Q: What is the target, and where does the binder sit on it?

A: It is a UvrABC system protein-like sequence from flowering plants (Mesangiospermae), possibly a single domain. The binder, a nanobody, is modelled against a mostly helical surface with a strand alongside. All structures and binding outcomes here are computed, and none is measured.

Q: Here is the target: MAHLRNSCYGEITPSVHSNVSIAGGGGVCMMSNTWKEEQHPSFITFISSFLRANSFRLNFVPISPDLIFNCGGLSVAFIFITNWDCHDTSPIFGRVQKLKGQFANLYVVVTLPTKEQKDSFGSSYFKYGMEFGRPIFVPVQDLEMGFEKIVKIAHARGVCKRQDIVSKLKDERERSVQGMDIFLKVVTSIPGIDNHDANALNQAIGSIEAIAKASKEFILESTDLSTDKAETITRFFRDPKFYLGPKII

And the starting nanobody: QVQLVESGGGLVQAGDSLRLSCAASGLDSDDYVMGWFRQAPGREREFVASISWSGGRTYGTDSVKGRFAISRDNAKNTMYLQMNSLKPEDTAVYYCAALDLFNVGGLRDYWGQGTQVTVSS

Predicted complex (target, then binder):
């Protein structure tokens, strides 16, 4: 199974082949009651079977899009045009404009099996669709390919969001660990200062800059360090023999 | 890789005719629609006319209906806009556009650089 690229926001690569594979589980598909009633029962049966095979739970609800998917904690709304009307296209674009204002993640999947429908959609898109900026219109050649594309889009969006969250948590943990490791390495480089002393200094004073500025008396009052260690620390940061030049990290 | 190059613009008088051409190259898909847009100074770009790749179906905006005719020569991969009974209101930069419905990356549009049409009264 090929994963989508790391760049997830606002862009989905629609390179869809015949099979959809959903690793790591599914989600919830909410389907409009009104839209469901407009479809042939055999297509609803196809949808139900496809969703079950991909671990999606299907609910029928009174929602304004045709479908809403929740996958990986991300909701994605769909308008699914299953019968493009070549003679009255402007109401579809009016609906897209309305829902674009209500849903942050909206796709418009349009089934265009005939040359007449392709031509009608193309001309209507030129007239009306280009003004939306970048609502994502996804033409498809048949109904089953259209629904398979919908599920793939929803899953890909959920996977990308989850990967971004995991990456942020890993980066935060790595920064925290690295910061403490650097502190210990610097402070224990002071002659006679061990890890126990460094932890005491961290707890009482908190930063290398603060330790460097601290008086011997402050170190003695704030920590359990001996007079000799407190003197060594203050001399280490103030004596030119120990400090060969500033290094800013 | 898709390139669209417009030609045939110029300065004419009201009532005259002009024929615009759009030479297309690099189009790999059978499933695309071509069209003309225009943009007058200080106005938004507007749709003029479109034609399917097969050359069978055309669509045009009401303001040019009966005056402009769009056509396509598939052998030359060239689209034309015949503009008759020109009015000063037709003065604009005319752009050729192509729409690839089933591109691998999804719906994709391509644009030419434009050709100036000026109609004096």
């Amino acid at each position: 199974m090929a994963h989508l690229r790391n760049s997830c926001y606002g862009e989905i690569t629609p390179s869809v082949h015949s099979n959809v594979s959903i690793a790591g589980g599914g989600g919830v598909c909410m389907m409009s009651n009104t839209w469901k009633e407009e479809q042939h029962p055999s297509f609803i049966t196809f949808i139900s079977s496809f969703l079950r095979a991909n671990s999606f739970r299907l609910n029928f609800v009174p929602i304004s899009p045709d479908l809403i998917f929740n996958c990986g904690g991300l909701s994605v709304a769909f308008i699914f045009i299953t019968n493009w009307d070549c003679h009255d296209t402007s109401p579809i674009f009016g609906r897209v404009q309305k829902l674009k204002g209500q849903f942050a993640n909206l796709y418009v999947v349009v089934t265009l099996p005939t040359k007449e429908q392709k031509d009608s959609f193309g001309s209507s898109y030129f007239k009306y669709g280009m003004e939306f900026g970048r609502p994502i219109f996804v033409p498809v050649q048949d109904l089953e390919m259209g629904f398979e594309k919908i599920v793939k889009i929803a899953h890909a969006r959920g996977v990308c969001k989850r990967q971004d969250i995991v990456s942020k948590l890993k980066d935060e943990r790595e920064r925290s660990v690295q910061g403490m490791d650097i502190f210990l390495k610097v402070v224990t480089s002071i002659p006679g200062i061990d890890n126990h002393d460094a932890n005491a200094l961290n707890q009482a004073i908190g930063s290398i800059e603060a330790i460097a500025k601290a008086s011997k008396e402050f170190i003695l009052e704030s920590t359990d360090l001996s007079t000799d260690k407190a003197e060594t620390i203050t001399r280490f940061f103030r004596d030119p023999k120990f400090y060969l030049g500033p290094k800013i990290i | 890789q898709v390139q669209l190059v417009e030609s045939g613009g110029g300065l004419v008088q009201a009532g005259d005719s002009l024929r615009l051409s759009c030479a297309a190259s690099g189009l790999d898909s059978d499933d695309y629609v071509m069209g003309w847009f225009r943009q007058a100074p200080g106005r938004e770009r507007e749709f003029v006319a479109s034609i399917s790749w097969s050359g069978g179906r055309t669509y045009g905006t009401d303001s040019v209906k009966g005056r402009f005719a769009i056509s396509r020569d598939n052998a030359k991969n060239t689209m034309y806009l015949q503009m008759n009974s020109l009015k000063p209101e037709d003065t604009a930069v005319y752009y050729c556009a192509a729409l690839d419905l089933f591109n691998v990356g999804g719906l994709r549009d391509y644009w030419g650089q434009g050709t100036q049409v000026t109609v004096s009264s």

Numbering runs sequentially along each chain, not by an antibody scheme. What does G106R do?

A: Binder Gly106, in CDR3, has no steady target contact. With arginine, predicted affinity falls. The pose shifts, Arg106 only grazes target Phe137 and Pro139, and binder Leu107 gains contact with Phe137. The loop may need glycine's small size or flexibility. The start remains the template, meaning the best design so far, on which each new one is built.

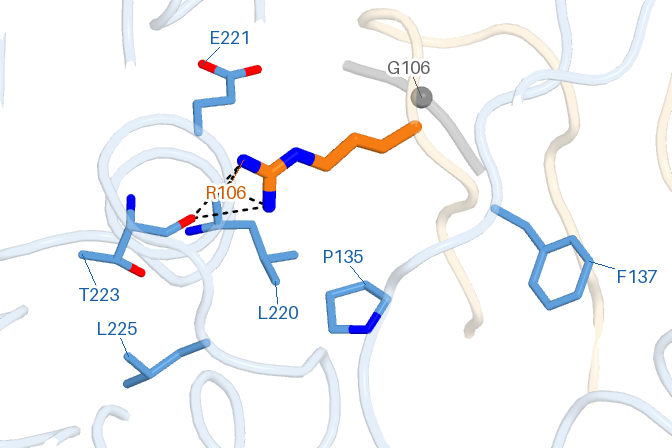
G106R near target Pro135 and Phe137, with the old binder laid onto the new pose, the old side chain gray, the new one orange and target residues blue. In every panel, a dashed line is a polar contact in that particular model; the discussion ignores those that don't recur across predictions.

Q: What about V33I+D109V?

A: Val33 in CDR1 rests on target Gly122 and Phe126, and Asp109 in CDR3 on Met130. The modelled interface improves, and this becomes the template. Ile33 keeps both contacts and Val109 adds Phe126, though binder Arg57 loses its salt bridge to target Glu116. More nonpolar surface probably suits this hydrophobic patch, but neither replacement can be credited alone.

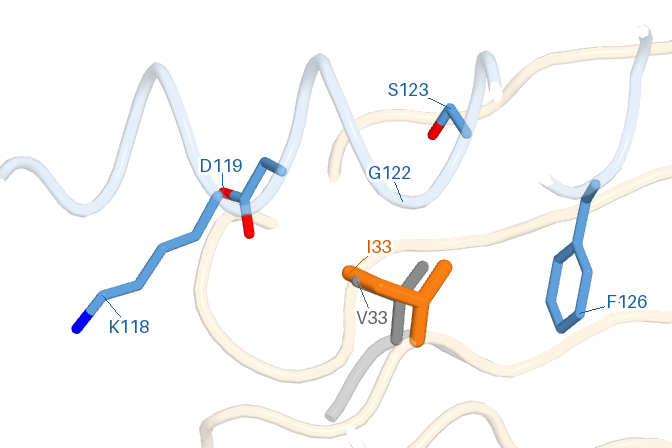
V33I beside target Gly122 and Phe126.

Q: And G55P+F102W?

A: Gly55 in CDR2 has no steady contact, while Phe102 in CDR3 lies against target Lys118, Pro139, Val140 and Gln141. The design scores level with the template, which stays. Trp102 meets the same residues, Pro55 brushes target Lys115, and binder Ser52 gains a hydrogen bond to target Asp119. The larger ring seems to find nothing extra.

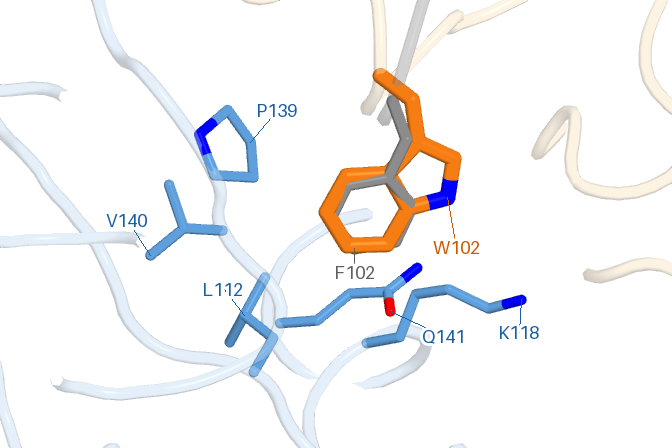
F102W among target Lys118, Pro139, Val140 and Gln141.

Q: How does S54R+L101W fare?

A: Ser54 in CDR2 lightly touches target Lys115, and Leu101 in CDR3 contacts Lys118, Phe121 and Pro139. Predicted affinity falls sharply, so both are dropped. Arg54 puts a positive charge beside Lys115, and Trp101 trades Phe121 for target Leu112. Charge repulsion, poorer packing or both could be responsible.

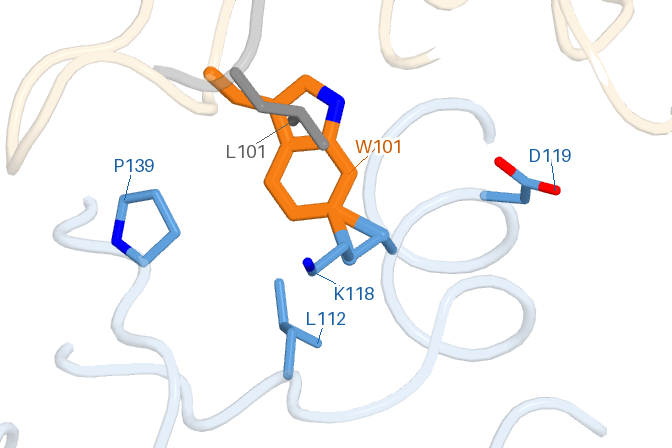
L101W near target Leu112, Lys118 and Pro139, with the old binder laid onto the new pose.

Q: What happens with G55T?

A: Binder Gly55 still lacks a steady partner. The design scores above the template and takes its place. Thr55 leans on target Lys115 and hydrogen-bonds to Asp119, as binder Ser52 now does too. Threonine offers both a methyl group and a hydroxyl, and the hydroxyl may supply what proline cannot.

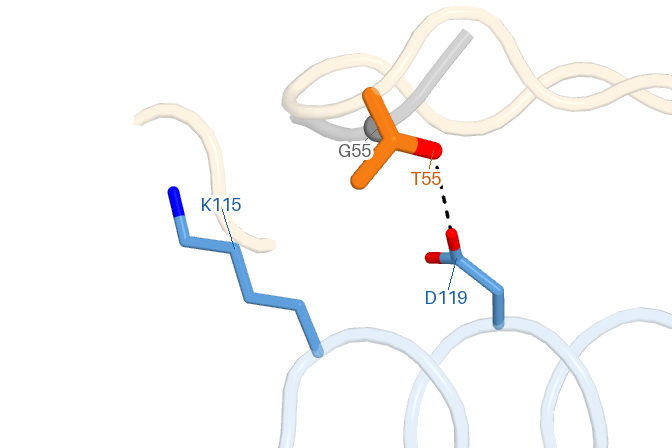
G55T beside target Lys115 and Asp119, with the old binder laid onto the new pose.

Q: And T55G+G106S?

A: Binder Thr55 holds those contacts with target Lys115 and Asp119, and Gly106 just grazes Phe137. By the model, this design is far less likely to bind, so the template stands. Neither new residue has a steady contact. Losing threonine's interactions probably hurts, and serine may add a cost of its own.

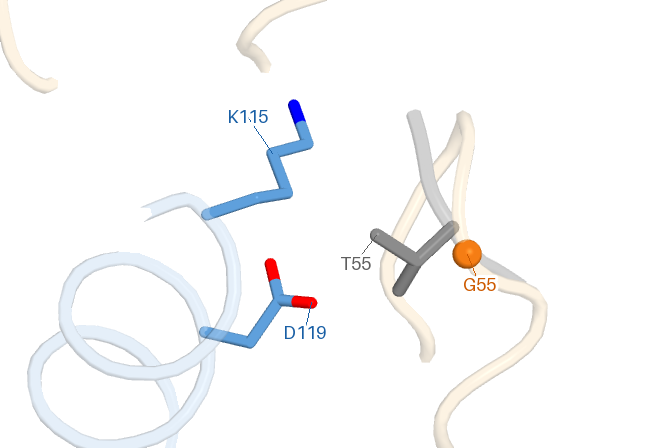
T55G beside target Lys115 and Asp119.

Q: What does N103G+V104E do?

A: In CDR3, Asn103 has no steady contact, and the Val104 backbone hydrogen-bonds to target Lys149. Predicted affinity hardly moves, and neither replacement is kept. Both new residues lack a lasting contact, which suggests that the Lys149 bond matters little.

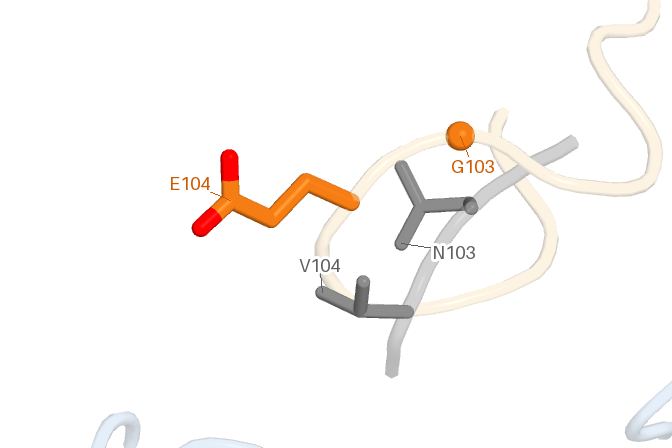
N103G+V104E, with the old binder laid onto the new pose and no target residue near enough to draw.

Q: What about R57T+L107Y?

A: Arg57 in CDR2 now forms a salt bridge with target Asp119, and Leu107 in CDR3 sits against Phe121, Tyr125 and Pro139. The modelled interface deteriorates, and the template stays. Thr57 has no steady contact. Tyr107 exchanges Phe121 for Phe137 and adds a hydrogen bond to Tyr125 and a backbone one to target Arg134. The lost salt bridge or Phe121 contact may outweigh these gains.

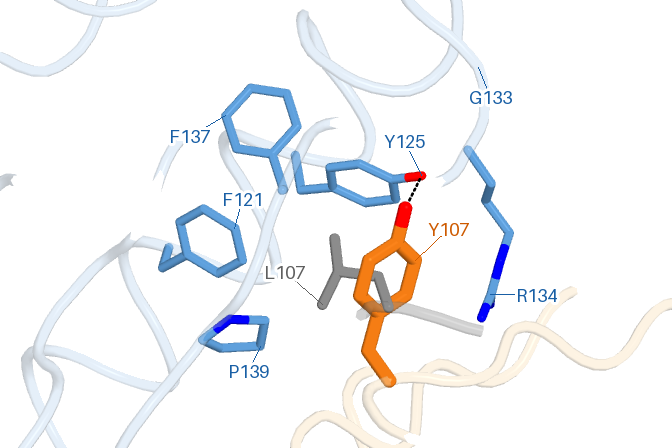
L107Y among target Phe121, Tyr125, Arg134 and Phe137.

Q: And L107V alone?

A: Binder Leu107 again starts on target Phe121, Tyr125 and Pro139. The design scores about the same, so leucine stays. Val107 keeps those partners and adds packing and a backbone-to-backbone hydrogen bond with Phe137, while binder Ser52 loses its packing against target Asp119. A smaller aliphatic residue appears adequate.

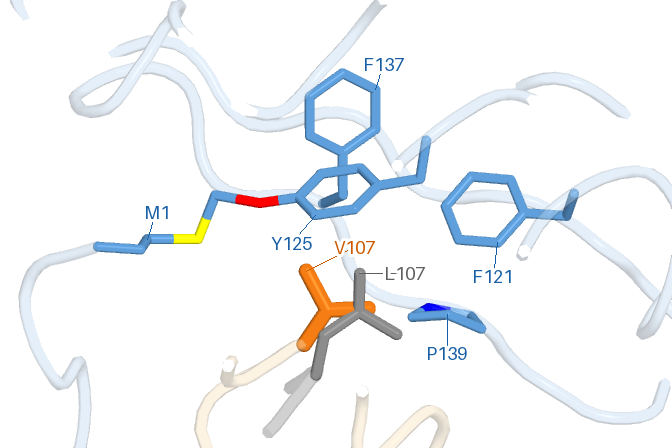
L107V among target Phe121, Tyr125, Phe137 and Pro139.

Q: How about I33L+Y59K?

A: Binder Ile33 touches target Asp119, Gly122 and Phe126. Tyr59 in CDR2 lies against Ser123 and Lys127, hydrogen-bonding to the latter. Predicted binding is essentially unchanged, and the template stays. Leu33 swaps Asp119 for Ser123, and Lys59 keeps only Ser123. Binder Ser52 and Val109 lose their packing against target Asp119 and Met130, respectively. The contacts do not explain why these losses cost so little.

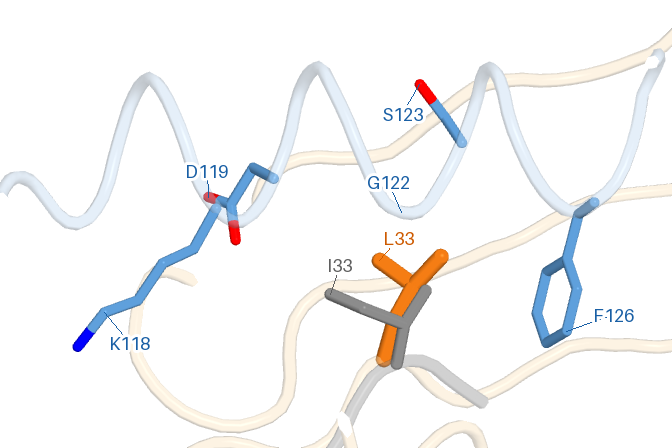
I33L near target Gly122, Ser123 and Phe126.

Q: What does M34L change?

A: Met34 in CDR1 only skims target Phe126. The modelled interface is no better or worse, so methionine remains. Leu34 skims the same ring, and the position probably contributes little directly.

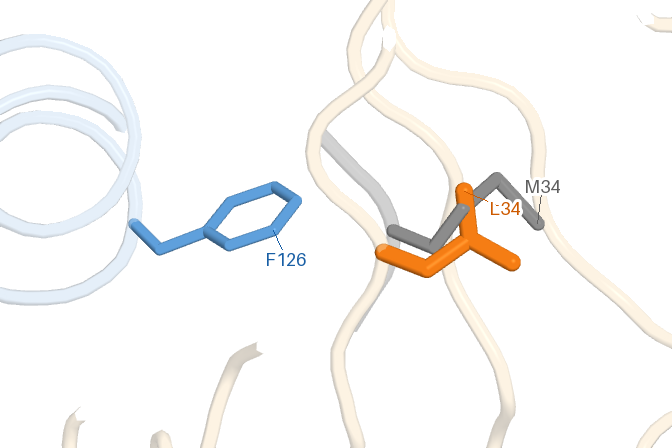
M34L near target Phe126.

Q: And V104E by itself?

A: Binder Val104 makes its backbone hydrogen bond to target Lys149. Predicted affinity holds steady, and valine is retained. Glu104 keeps that bond but forms no salt bridge, so the side chain seems unimportant.

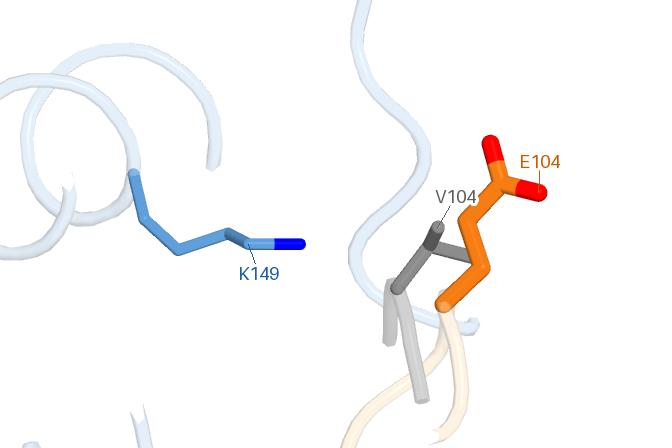
V104E near target Lys149.

Q: What happens with S54Y+R57Y?

A: Binder Ser54 rests on target Lys115, and Arg57 pairs with Asp119. The design scores on a par with the template and is not adopted. Each tyrosine packs against the same partner, though the salt bridge goes, as does binder Ser52's packing on Asp119. The bridge thus looks dispensable, perhaps provided that position 57 still reaches the target.

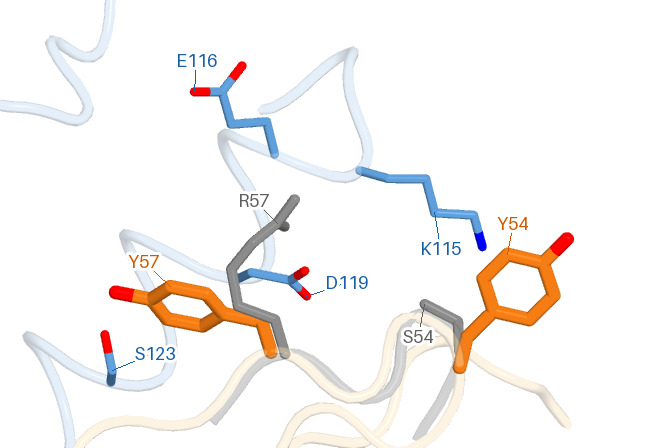
S54Y+R57Y near target Lys115 and Asp119.

Q: And D30N+S52R?

A: Asp30 in CDR1 brushes target Lys115, while Ser52 in CDR2 touches and hydrogen-bonds to Asp119. The pair is predicted to diminish binding greatly and is discarded. Asn30 has no steady contact. Arg52 forms a salt bridge with Asp119, but binder Thr55 loses both Lys115 and Asp119. The long arginine may crowd out its neighbour, although its effect is not isolated.

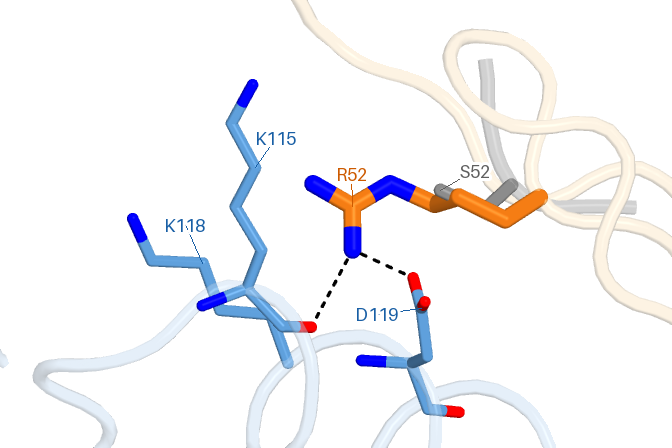
S52R near target Lys115, Lys118 and Asp119.

Q: What about L99P?

A: Leu99 in CDR3 nestles against target Gly122, Tyr125 and Phe126. The design scores far below the template, so leucine stays. Pro99 retains only Phe126, and binder Ser52, Thr55 and Arg57 each lose an interaction with target Lys115 or Asp119. Proline's short reach and constrained backbone probably disturb how the whole binder sits.

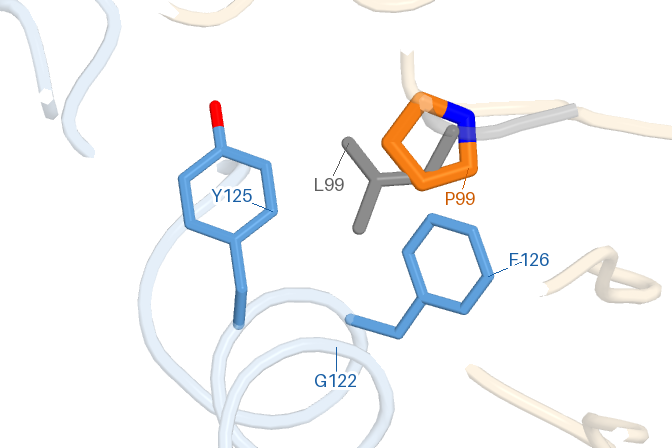
L99P beside target Gly122, Tyr125 and Phe126.

Q: How does I33M fare?

A: Binder Ile33 contacts target Asp119, Gly122 and Phe126. By the model, the design is about as likely to bind, and isoleucine stays. Met33 keeps these contacts and adds Ser123, suggesting that several hydrophobic shapes fit here.

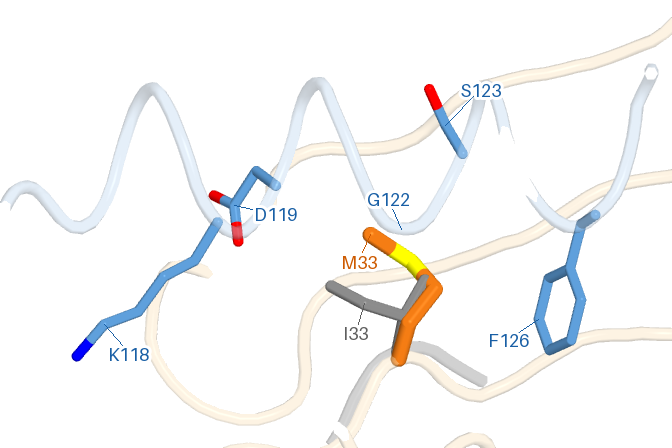
I33M near target Asp119, Gly122, Ser123 and Phe126.

Q: Which design is best overall?

A: The one carrying V33I+G55T+D109V. It scores far above the start, and its interface is predicted with confidence. Its sequence is: QVQLVESGGGLVQAGDSLRLSCAASGLDSDDYIMGWFRQAPGREREFVASISWSTGRTYGTDSVKGRFAISRDNAKNTMYLQMNSLKPEDTAVYYCAALDLFNVGGLRVYWGQGTQVTVSS

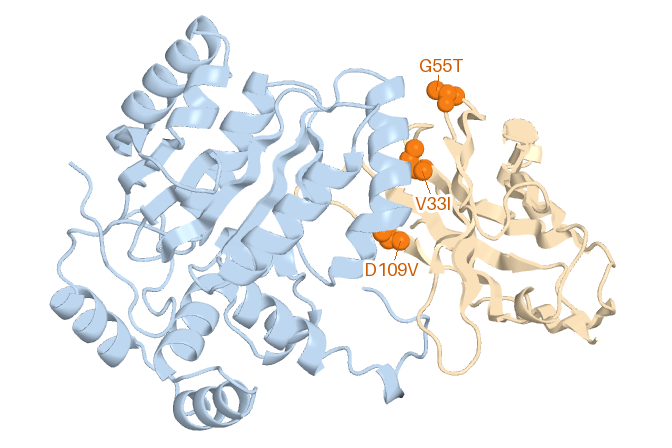
The final complex, with the target pale blue, the binder pale orange and the side chains from V33I+G55T+D109V as orange spheres.

Q: What does this target want from a binder?

A: The predictions favor nonpolar cover over target Gly122, Phe126 and Met130, with a medium-sized hydrophobic residue at binder position 33, leucine at 99 and valine at 109. Framework Phe37, Phe47 and Trp111 also line this patch, though no design varies them. Nearby, aliphatic residues at binder positions 101 and 107 keep contact with target Phe121.

At target Lys115 and Asp119, the predictions favor small hydroxyl-bearing side chains: most clearly threonine at binder position 55, and probably serine at 52, supported by a residue at 57 long enough to reach Asp119.

They disfavor proline at 99 and arginine at 106, where glycine looks safest. Arginine at 52 or 54, tryptophan at 101, threonine at 57 and tyrosine at 107 are also suspect, though each appears only alongside another replacement. A new salt bridge or hydrogen bond does not by itself raise predicted affinity, especially when existing contacts are lost along the way.